User: A loop on the CRISPR-associated protein Cas2 from Bacillus presents a phenylalanine between an aspartate and an asparagine, and a nanobody is modelled against it.

The target sequence: MSNLKMITYVLKKPERYYEDFIKAIKDYETCAKITEFTWFVSTSDSCIRIMDTLKKHIDFNDRLFITEISGVSAWQNIICKT

The starting nanobody: QVQLAESGGGLVQAGGSLRLSCAASGRDFSPIRIGWFRQAPGKERDFVAGIRWSPGYTYYADSVKGRFTITRDNYKNTLYLQMDSLKPEDTAVYYCKGLFEGRSGPPGKDVWGQGTLVTVSS

How do they meet?

Model: Cas2's Phe60 lies against the binder's Arg33, Phe37, Phe47, Lys97 and Leu99. Nearby, Cas2 offers Lys13 and Asp59 in loops, and Tyr17, Asp52, Lys55 and Lys56 in helices. Every structure here is computed, and every verdict on binding is a prediction from that model, not a measurement.

Numbering is sequential along each chain, not an antibody scheme. Edited residues belong to the binder, and the partners they touch belong to Cas2. Each variant is built on the reference, the best design so far.

User: What does I34L/Y59F/G98Y do? Tyr59 in CDR2 rests on Cas2's Asp59 and Asn61 and hydrogen-bonds to the Phe60 backbone. Ile34 and Gly98 graze Phe60.

Model: It ranks worse, with no reliable placement on the target. Phenylalanine lacks tyrosine's hydroxyl, which may matter, but either accompanying edit could be responsible.

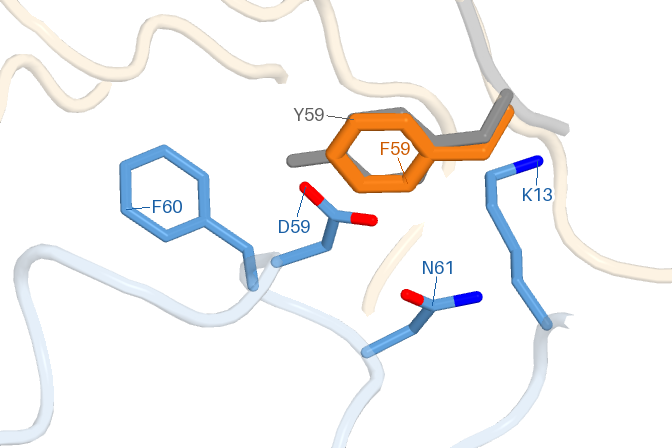
Y59F near Cas2's Asp59, Phe60 and Asn61, with the old side chain gray, the new orange and target residues blue. In every panel, a dashed line is a polar contact in that particular model; the discussion ignores those that don't recur across predictions.

User: And Y57Q/K97L? Tyr57 in CDR2 leans on Cas2's Lys13 and Asp59, and Lys97 in CDR3 on Phe60.

Model: This is a predicted loss. The model settles on no clear pose, so removing the ring cannot be separated from adding a leucine beside Phe60.

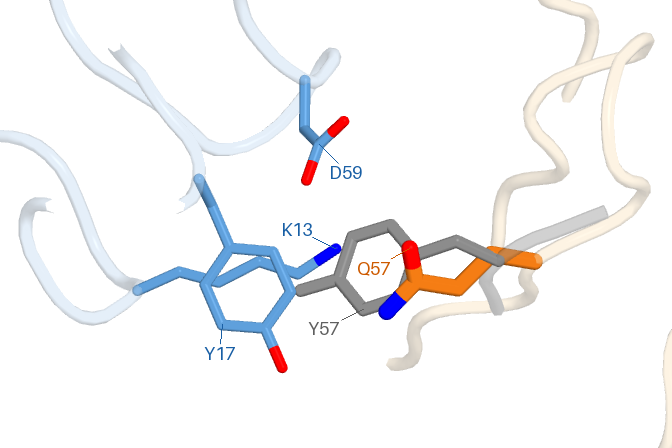
Y57Q with Cas2's Lys13, Tyr17 and Asp59.

User: I34T/Y57V/Y59S shrinks both of those tyrosines and changes the isoleucine that brushes Phe60.

Model: It comes out about level, so the reference stays. Val57 meets Cas2's Lys13 and Tyr17, while Thr34 still only brushes Phe60. Ser59 hydrogen-bonds to Lys13 and Asp59, and the binder's Thr58 backbone also bonds to Lys13. These polar contacts may compensate for the missing rings.

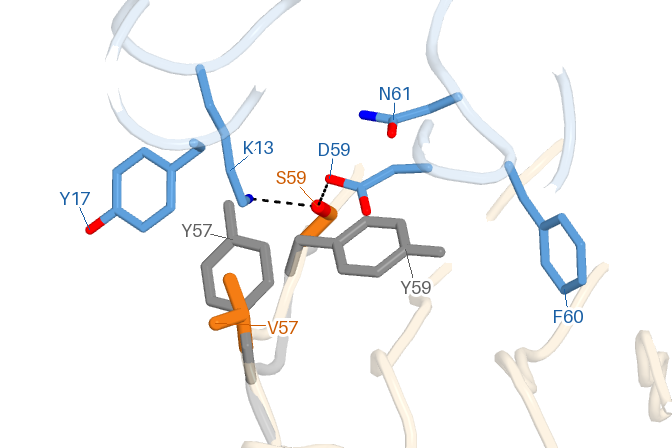
Y59S and Y57V among Cas2's Lys13, Tyr17, Asp59 and Phe60.

User: What about F29Y/Y57V? Phe29 in CDR1 has no lasting target contact, and Tyr57 lies against Lys13 and Asp59.

Model: The prediction is a large loss, without a dependable pose. Val57 is tolerated in the previous variant, so suspicion falls on Tyr29, perhaps through the shape of CDR1, though its companions differ there.

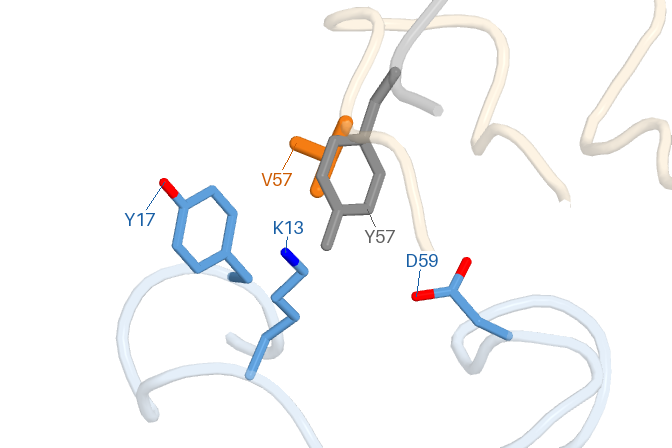
Y57V beside Cas2's Lys13, Tyr17 and Asp59.

User: R33K/I34T/Y57V adds a CDR1 edit to two familiar ones. Arg33 salt-bridges to Cas2's Asp59, lies against it and Phe60, and hydrogen-bonds to the Lys56 and Ile58 backbone.

Model: The ranking is essentially unchanged. Lys33 keeps the Phe60 contact and bonds to the backbone of Lys55 and Ile58, while the binder's Arg52 takes over the salt bridge. Thr34 and Val57 touch only lightly, and Leu99 leaves Phe60. Lysine seems an adequate donor for those backbone carbonyls.

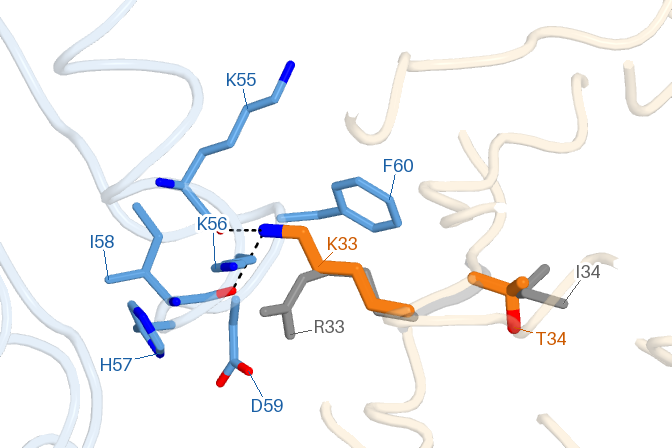
R33K and I34T along Cas2's Lys55 to Phe60.

User: R33L/G98Y replaces that same backbone-bonding arginine, along with the glycine at the edge of Phe60.

Model: It falls far behind in the prediction and has no trustworthy pose. Leucine's side chain cannot donate hydrogen bonds, and tyrosine may crowd the space glycine leaves open.

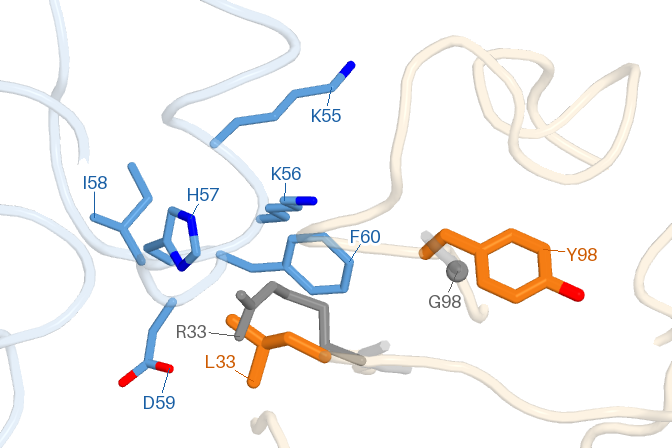
R33L and G98Y overlaid on the reference pose, near Cas2's Lys55 to Phe60.

User: How about Y59F/G98K/D110L? Tyr59 bonds to the Phe60 backbone, Gly98 grazes Phe60, and Asp110 in CDR3 salt-bridges to Cas2's Lys55.

Model: These edits are expected to reduce affinity sharply, and no convincing complex emerges. Adding a positive charge while removing a negative one plausibly suits this lysine-rich surface poorly.

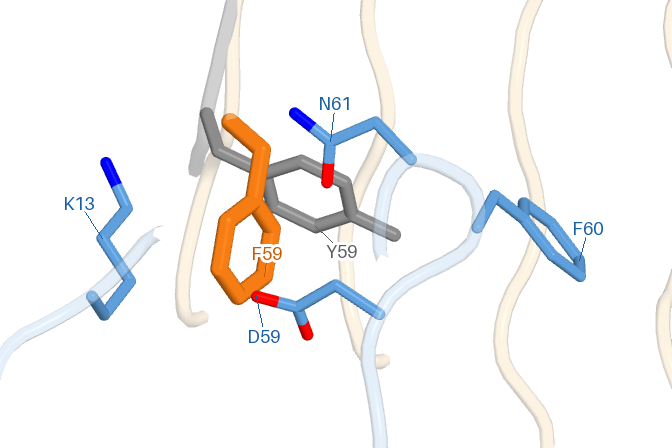
Y59F overlaid on the reference pose, near Cas2's Asp59, Phe60 and Asn61.

User: R33F/K97V swaps two charged neighbors of Phe60 for hydrophobic ones. What follows?

Model: It ranks far worse, and its placement is uncertain. A ring at binder position 33 might touch Phe60, but it cannot reproduce arginine's bonds to the target backbone. Valine's own effect is hidden.

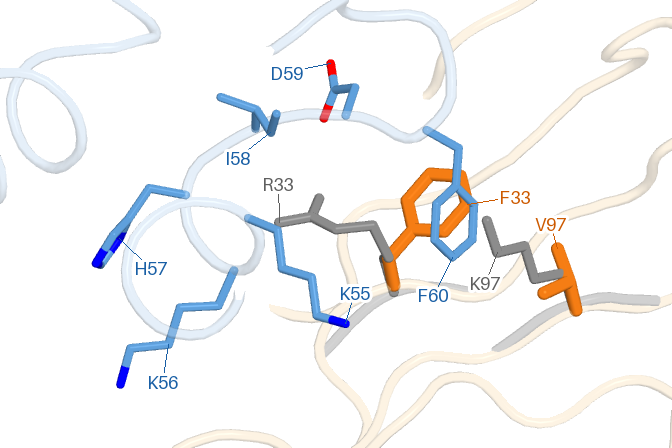
R33F and K97V overlaid on the reference pose, near Cas2's Lys55 to Phe60.

User: And Y57E/L99Y? Tyr57 touches Cas2's Lys13 and Asp59, while Leu99 in CDR3 nestles against Lys55, Lys56 and Phe60.

Model: The pair is expected to hurt badly. Without a reliable pose I can only speculate that glutamate repels Asp59 or that tyrosine is too bulky for leucine's place.

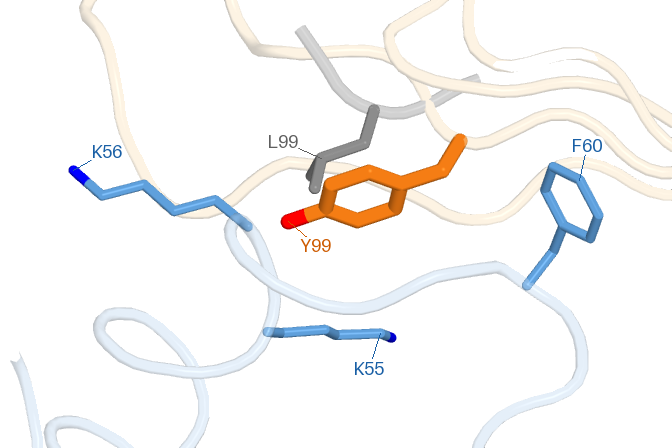
L99Y with Cas2's Lys55, Lys56 and Phe60.

User: G108D/D110T moves an acid along CDR3. Gly108 skims Cas2's Lys55, and Asp110 pairs with its charge.

Model: That gives a large predicted loss and no settled pose. The relocated aspartate may be unable to replace the salt bridge, or may sit too near Cas2's Asp52.

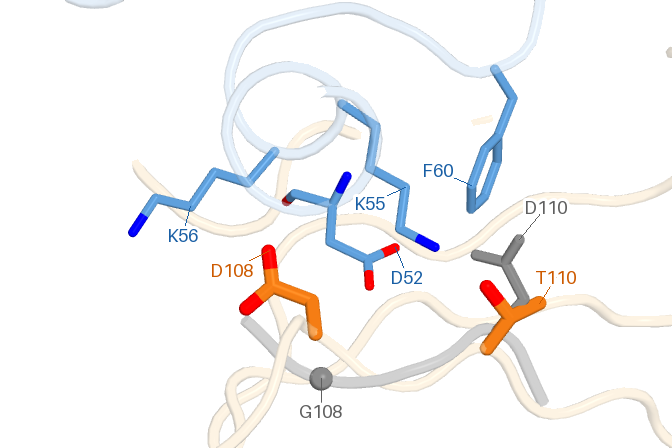
G108D and D110T overlaid on the reference pose, near Cas2's Asp52 and Lys55.

User: Y57H/Y59L/G98A changes both tyrosines flanking Cas2's Asp59, plus the glycine by Phe60.

Model: It comes out far behind, with no clear docking. Both tyrosines can be replaced without a net cost, as seen earlier, so these particular substitutes or Ala98 may be the trouble. Every edit of Gly98 so far accompanies a loss, though never alone.

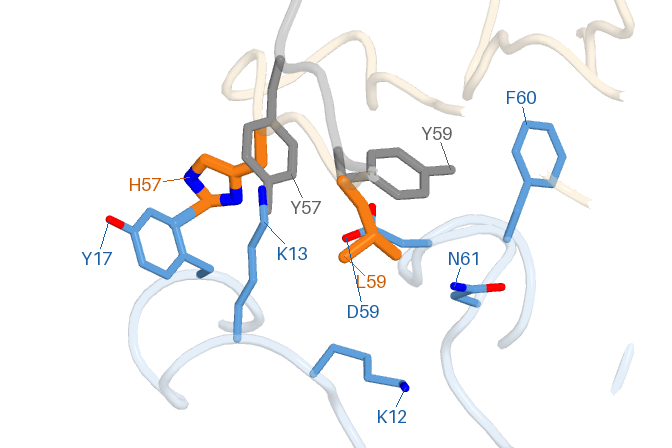
Y59L and Y57H near Cas2's Lys13, Tyr17, Asp59 and Phe60.

User: What of R33Y/E101Q/P107L? Arg33 holds the target backbone. In CDR3, Glu101 just reaches Cas2's Lys56 and Pro107 rests on Asp52.

Model: It ranks much worse and lacks a credible pose. This fits a preference for a flexible, positive donor at binder position 33, although the CDR3 edits could contribute.

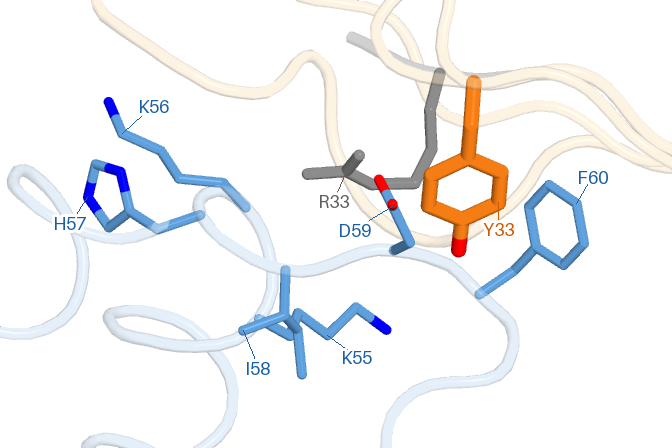
R33Y along Cas2's Lys55 to Phe60.

User: Now R33K/K97V/G108V. Arg33 bonds to the backbone and Asp59, Lys97 lies on Phe60, and Gly108 skims Lys55.

Model: This is a predicted gain and becomes the reference. Lys33 bonds to the Lys55 and Ile58 backbone, and the binder's Arg52 again bridges to Asp59. Val97 sits against Phe60, Leu99 lets go of that ring, and Val108 makes no persistent contact. A compact, uncharged valine may suit the ring better than lysine does, but no edit is isolated.

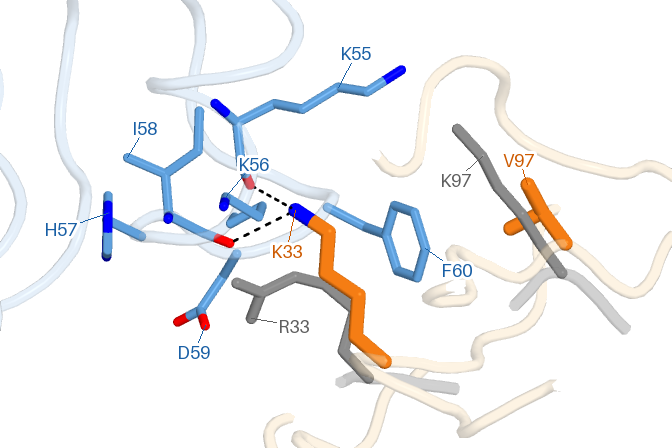
R33K and K97V along Cas2's Lys55 to Phe60.

User: From there, Y59L/V97T/D110S? Tyr59 still bonds to the Phe60 backbone, Val97 touches its ring, and Asp110 pairs with Lys55.

Model: The variant ranks worse. Leu59 touches Cas2's Lys13, Asp59 and Asn61 without a hydrogen bond, Thr97 stays on Phe60, and Ser110 loses contact. The missing polar links or the hydroxyl beside the ring could explain it.

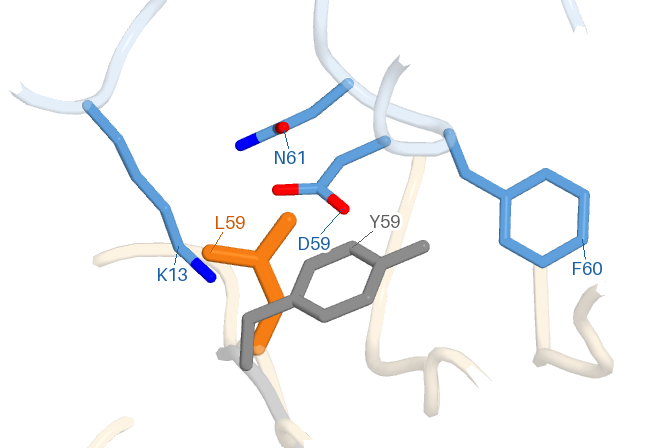
Y59L among Cas2's Lys13, Asp59, Phe60 and Asn61.

User: And R52D/Y59W/L99W? Arg52 in CDR2 salt-bridges to Cas2's Asp59, Tyr59 lies along the same loop, and Leu99 touches Lys55 and Lys56.

Model: Affinity is expected to drop steeply, and the pose is unresolved. Aspartate would face another acid, and the tryptophans may not fit.

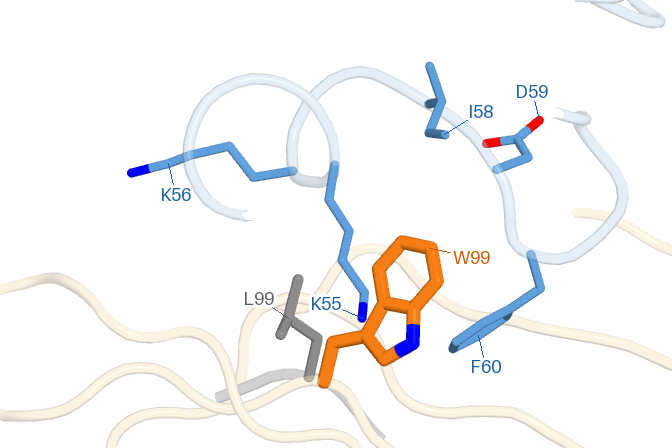
L99W near Cas2's Lys55, Lys56 and Phe60.

User: G35T/V108L enlarges a CDR1 glycine that grazes Phe60 and a valine with no stable partner.

Model: It comes out behind in the prediction. Thr35 presses on Phe60, while Leu108 finds no partner. The binder's Arg52 gains a bond to the Tyr17 backbone and its Thr58 one to Lys13, but Tyr59's hydrogen bond and Asp110's salt bridge disappear. Extra bulk by the ring may shift the binder.

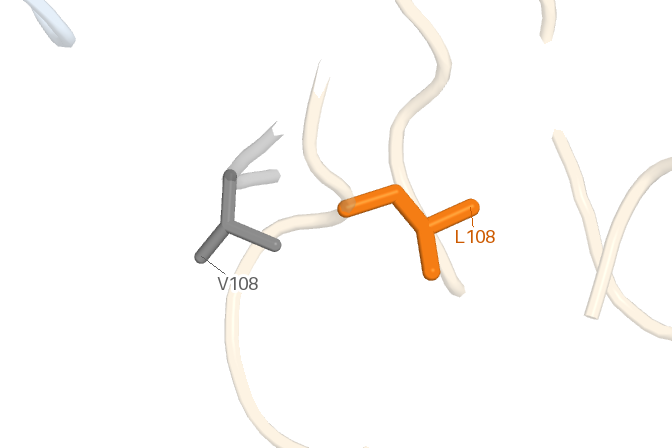
V108L, with the old binder overlaid on the new pose and no target residue close enough to draw.

User: What does I34L/R52E do? Ile34 brushes Phe60, and Arg52 pairs with Cas2's Asp59.

Model: It is expected to hurt. Glu52 puts a negative charge near Asp59 while Leu34 still only brushes Phe60, so repulsion is the likelier cause. New contacts from Leu99 to Phe60 and Val108 to Lys55 do not compensate.

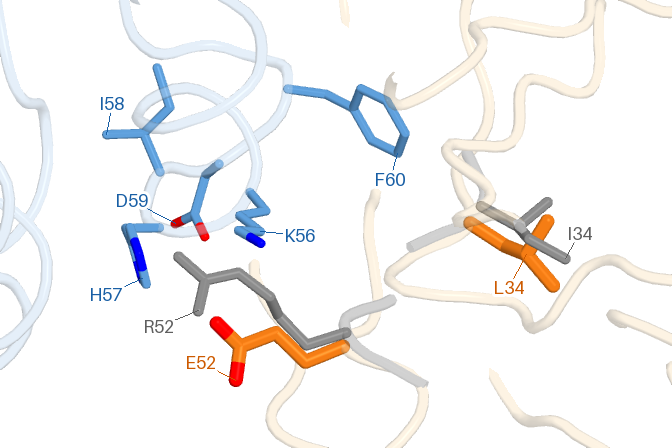
R52E and I34L near Cas2's Ile58, Asp59 and Phe60.

User: How does S54K/Y59S fare? Ser54 in CDR2 has no regular partner, and Tyr59 touches Asp59, Asn61 and the Phe60 backbone.

Model: It ranks better, and both edits enter the reference. Ser59 hydrogen-bonds to Cas2's Lys13 and Asp59. The binder's Thr58 backbone bonds to Lys13, and its Arg52 to the Tyr17 backbone, despite nearing Lys13's like charge. The smaller serine may let CDR2 settle closer. Lys54 makes no lasting contact, so its role is unclear.

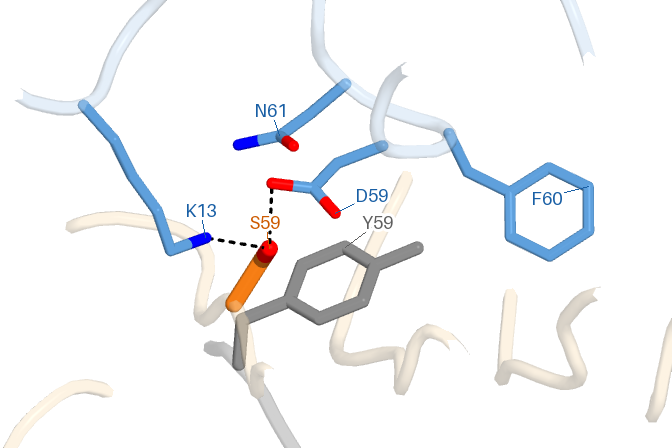
Y59S among Cas2's Lys13, Asp59, Phe60 and Asn61.

User: And I32W/P107S? Ile32 in CDR1 rests on Cas2's Lys56, and Pro107 now only grazes Asp52.

Model: The pair is expected to enhance affinity and is kept. Trp32 lies against Lys56, and Ser107 remains marginal. The binder's Pro106 gains contact with Cas2's Arg49 and Val108 with Asp52, while Ser59 loses its hydrogen bonds and Leu99 leaves Lys56. A broad ring may cover the lysine better, or serine may let CDR3 reposition.

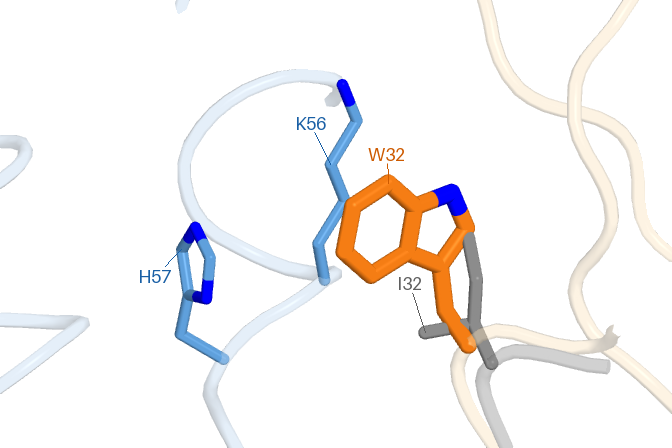
I32W beside Cas2's Lys56 and His57.

User: Which design is best overall, and what does this target want?

Model: The best carries I32W/R33K/S54K/Y59S/K97V/P107S/G108V. It ranks far better than the start, with moderate confidence in the predicted interface.

Its sequence: QVQLAESGGGLVQAGGSLRLSCAASGRDFSPWKIGWFRQAPGKERDFVAGIRWKPGYTSYADSVKGRFTITRDNYKNTLYLQMDSLKPEDTAVYYCVGLFEGRSGPSVKDVWGQGTLVTVSS

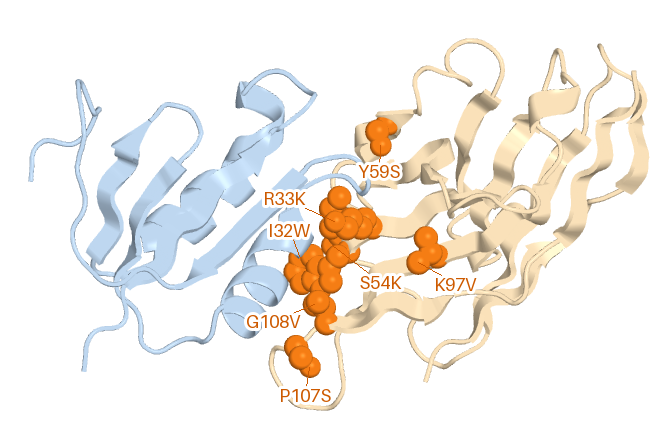
The final complex, with Cas2 pale blue, the binder pale orange and changed side chains as orange spheres.

Model: The predictions favor surrounding Cas2's Phe60 with the binder's framework Phe37 and Phe47 and a compact Val97. They favor lysine or arginine at binder position 33 to bond to the target backbone, and Arg52 to pair with Cas2's Asp59. A small Ser59 suits the same loop, while Trp32, Leu99, Pro106 and Val108 cover the target helix from Arg49 to Lys56.

They disfavor acids at binder position 52, leucine or rings at 33, large rings at 99, and replacing Gly35, Gly98 or Asp110, although Asp110's salt bridge is not a feature of the final model. Because the edits come in groups, these are patterns rather than isolated effects.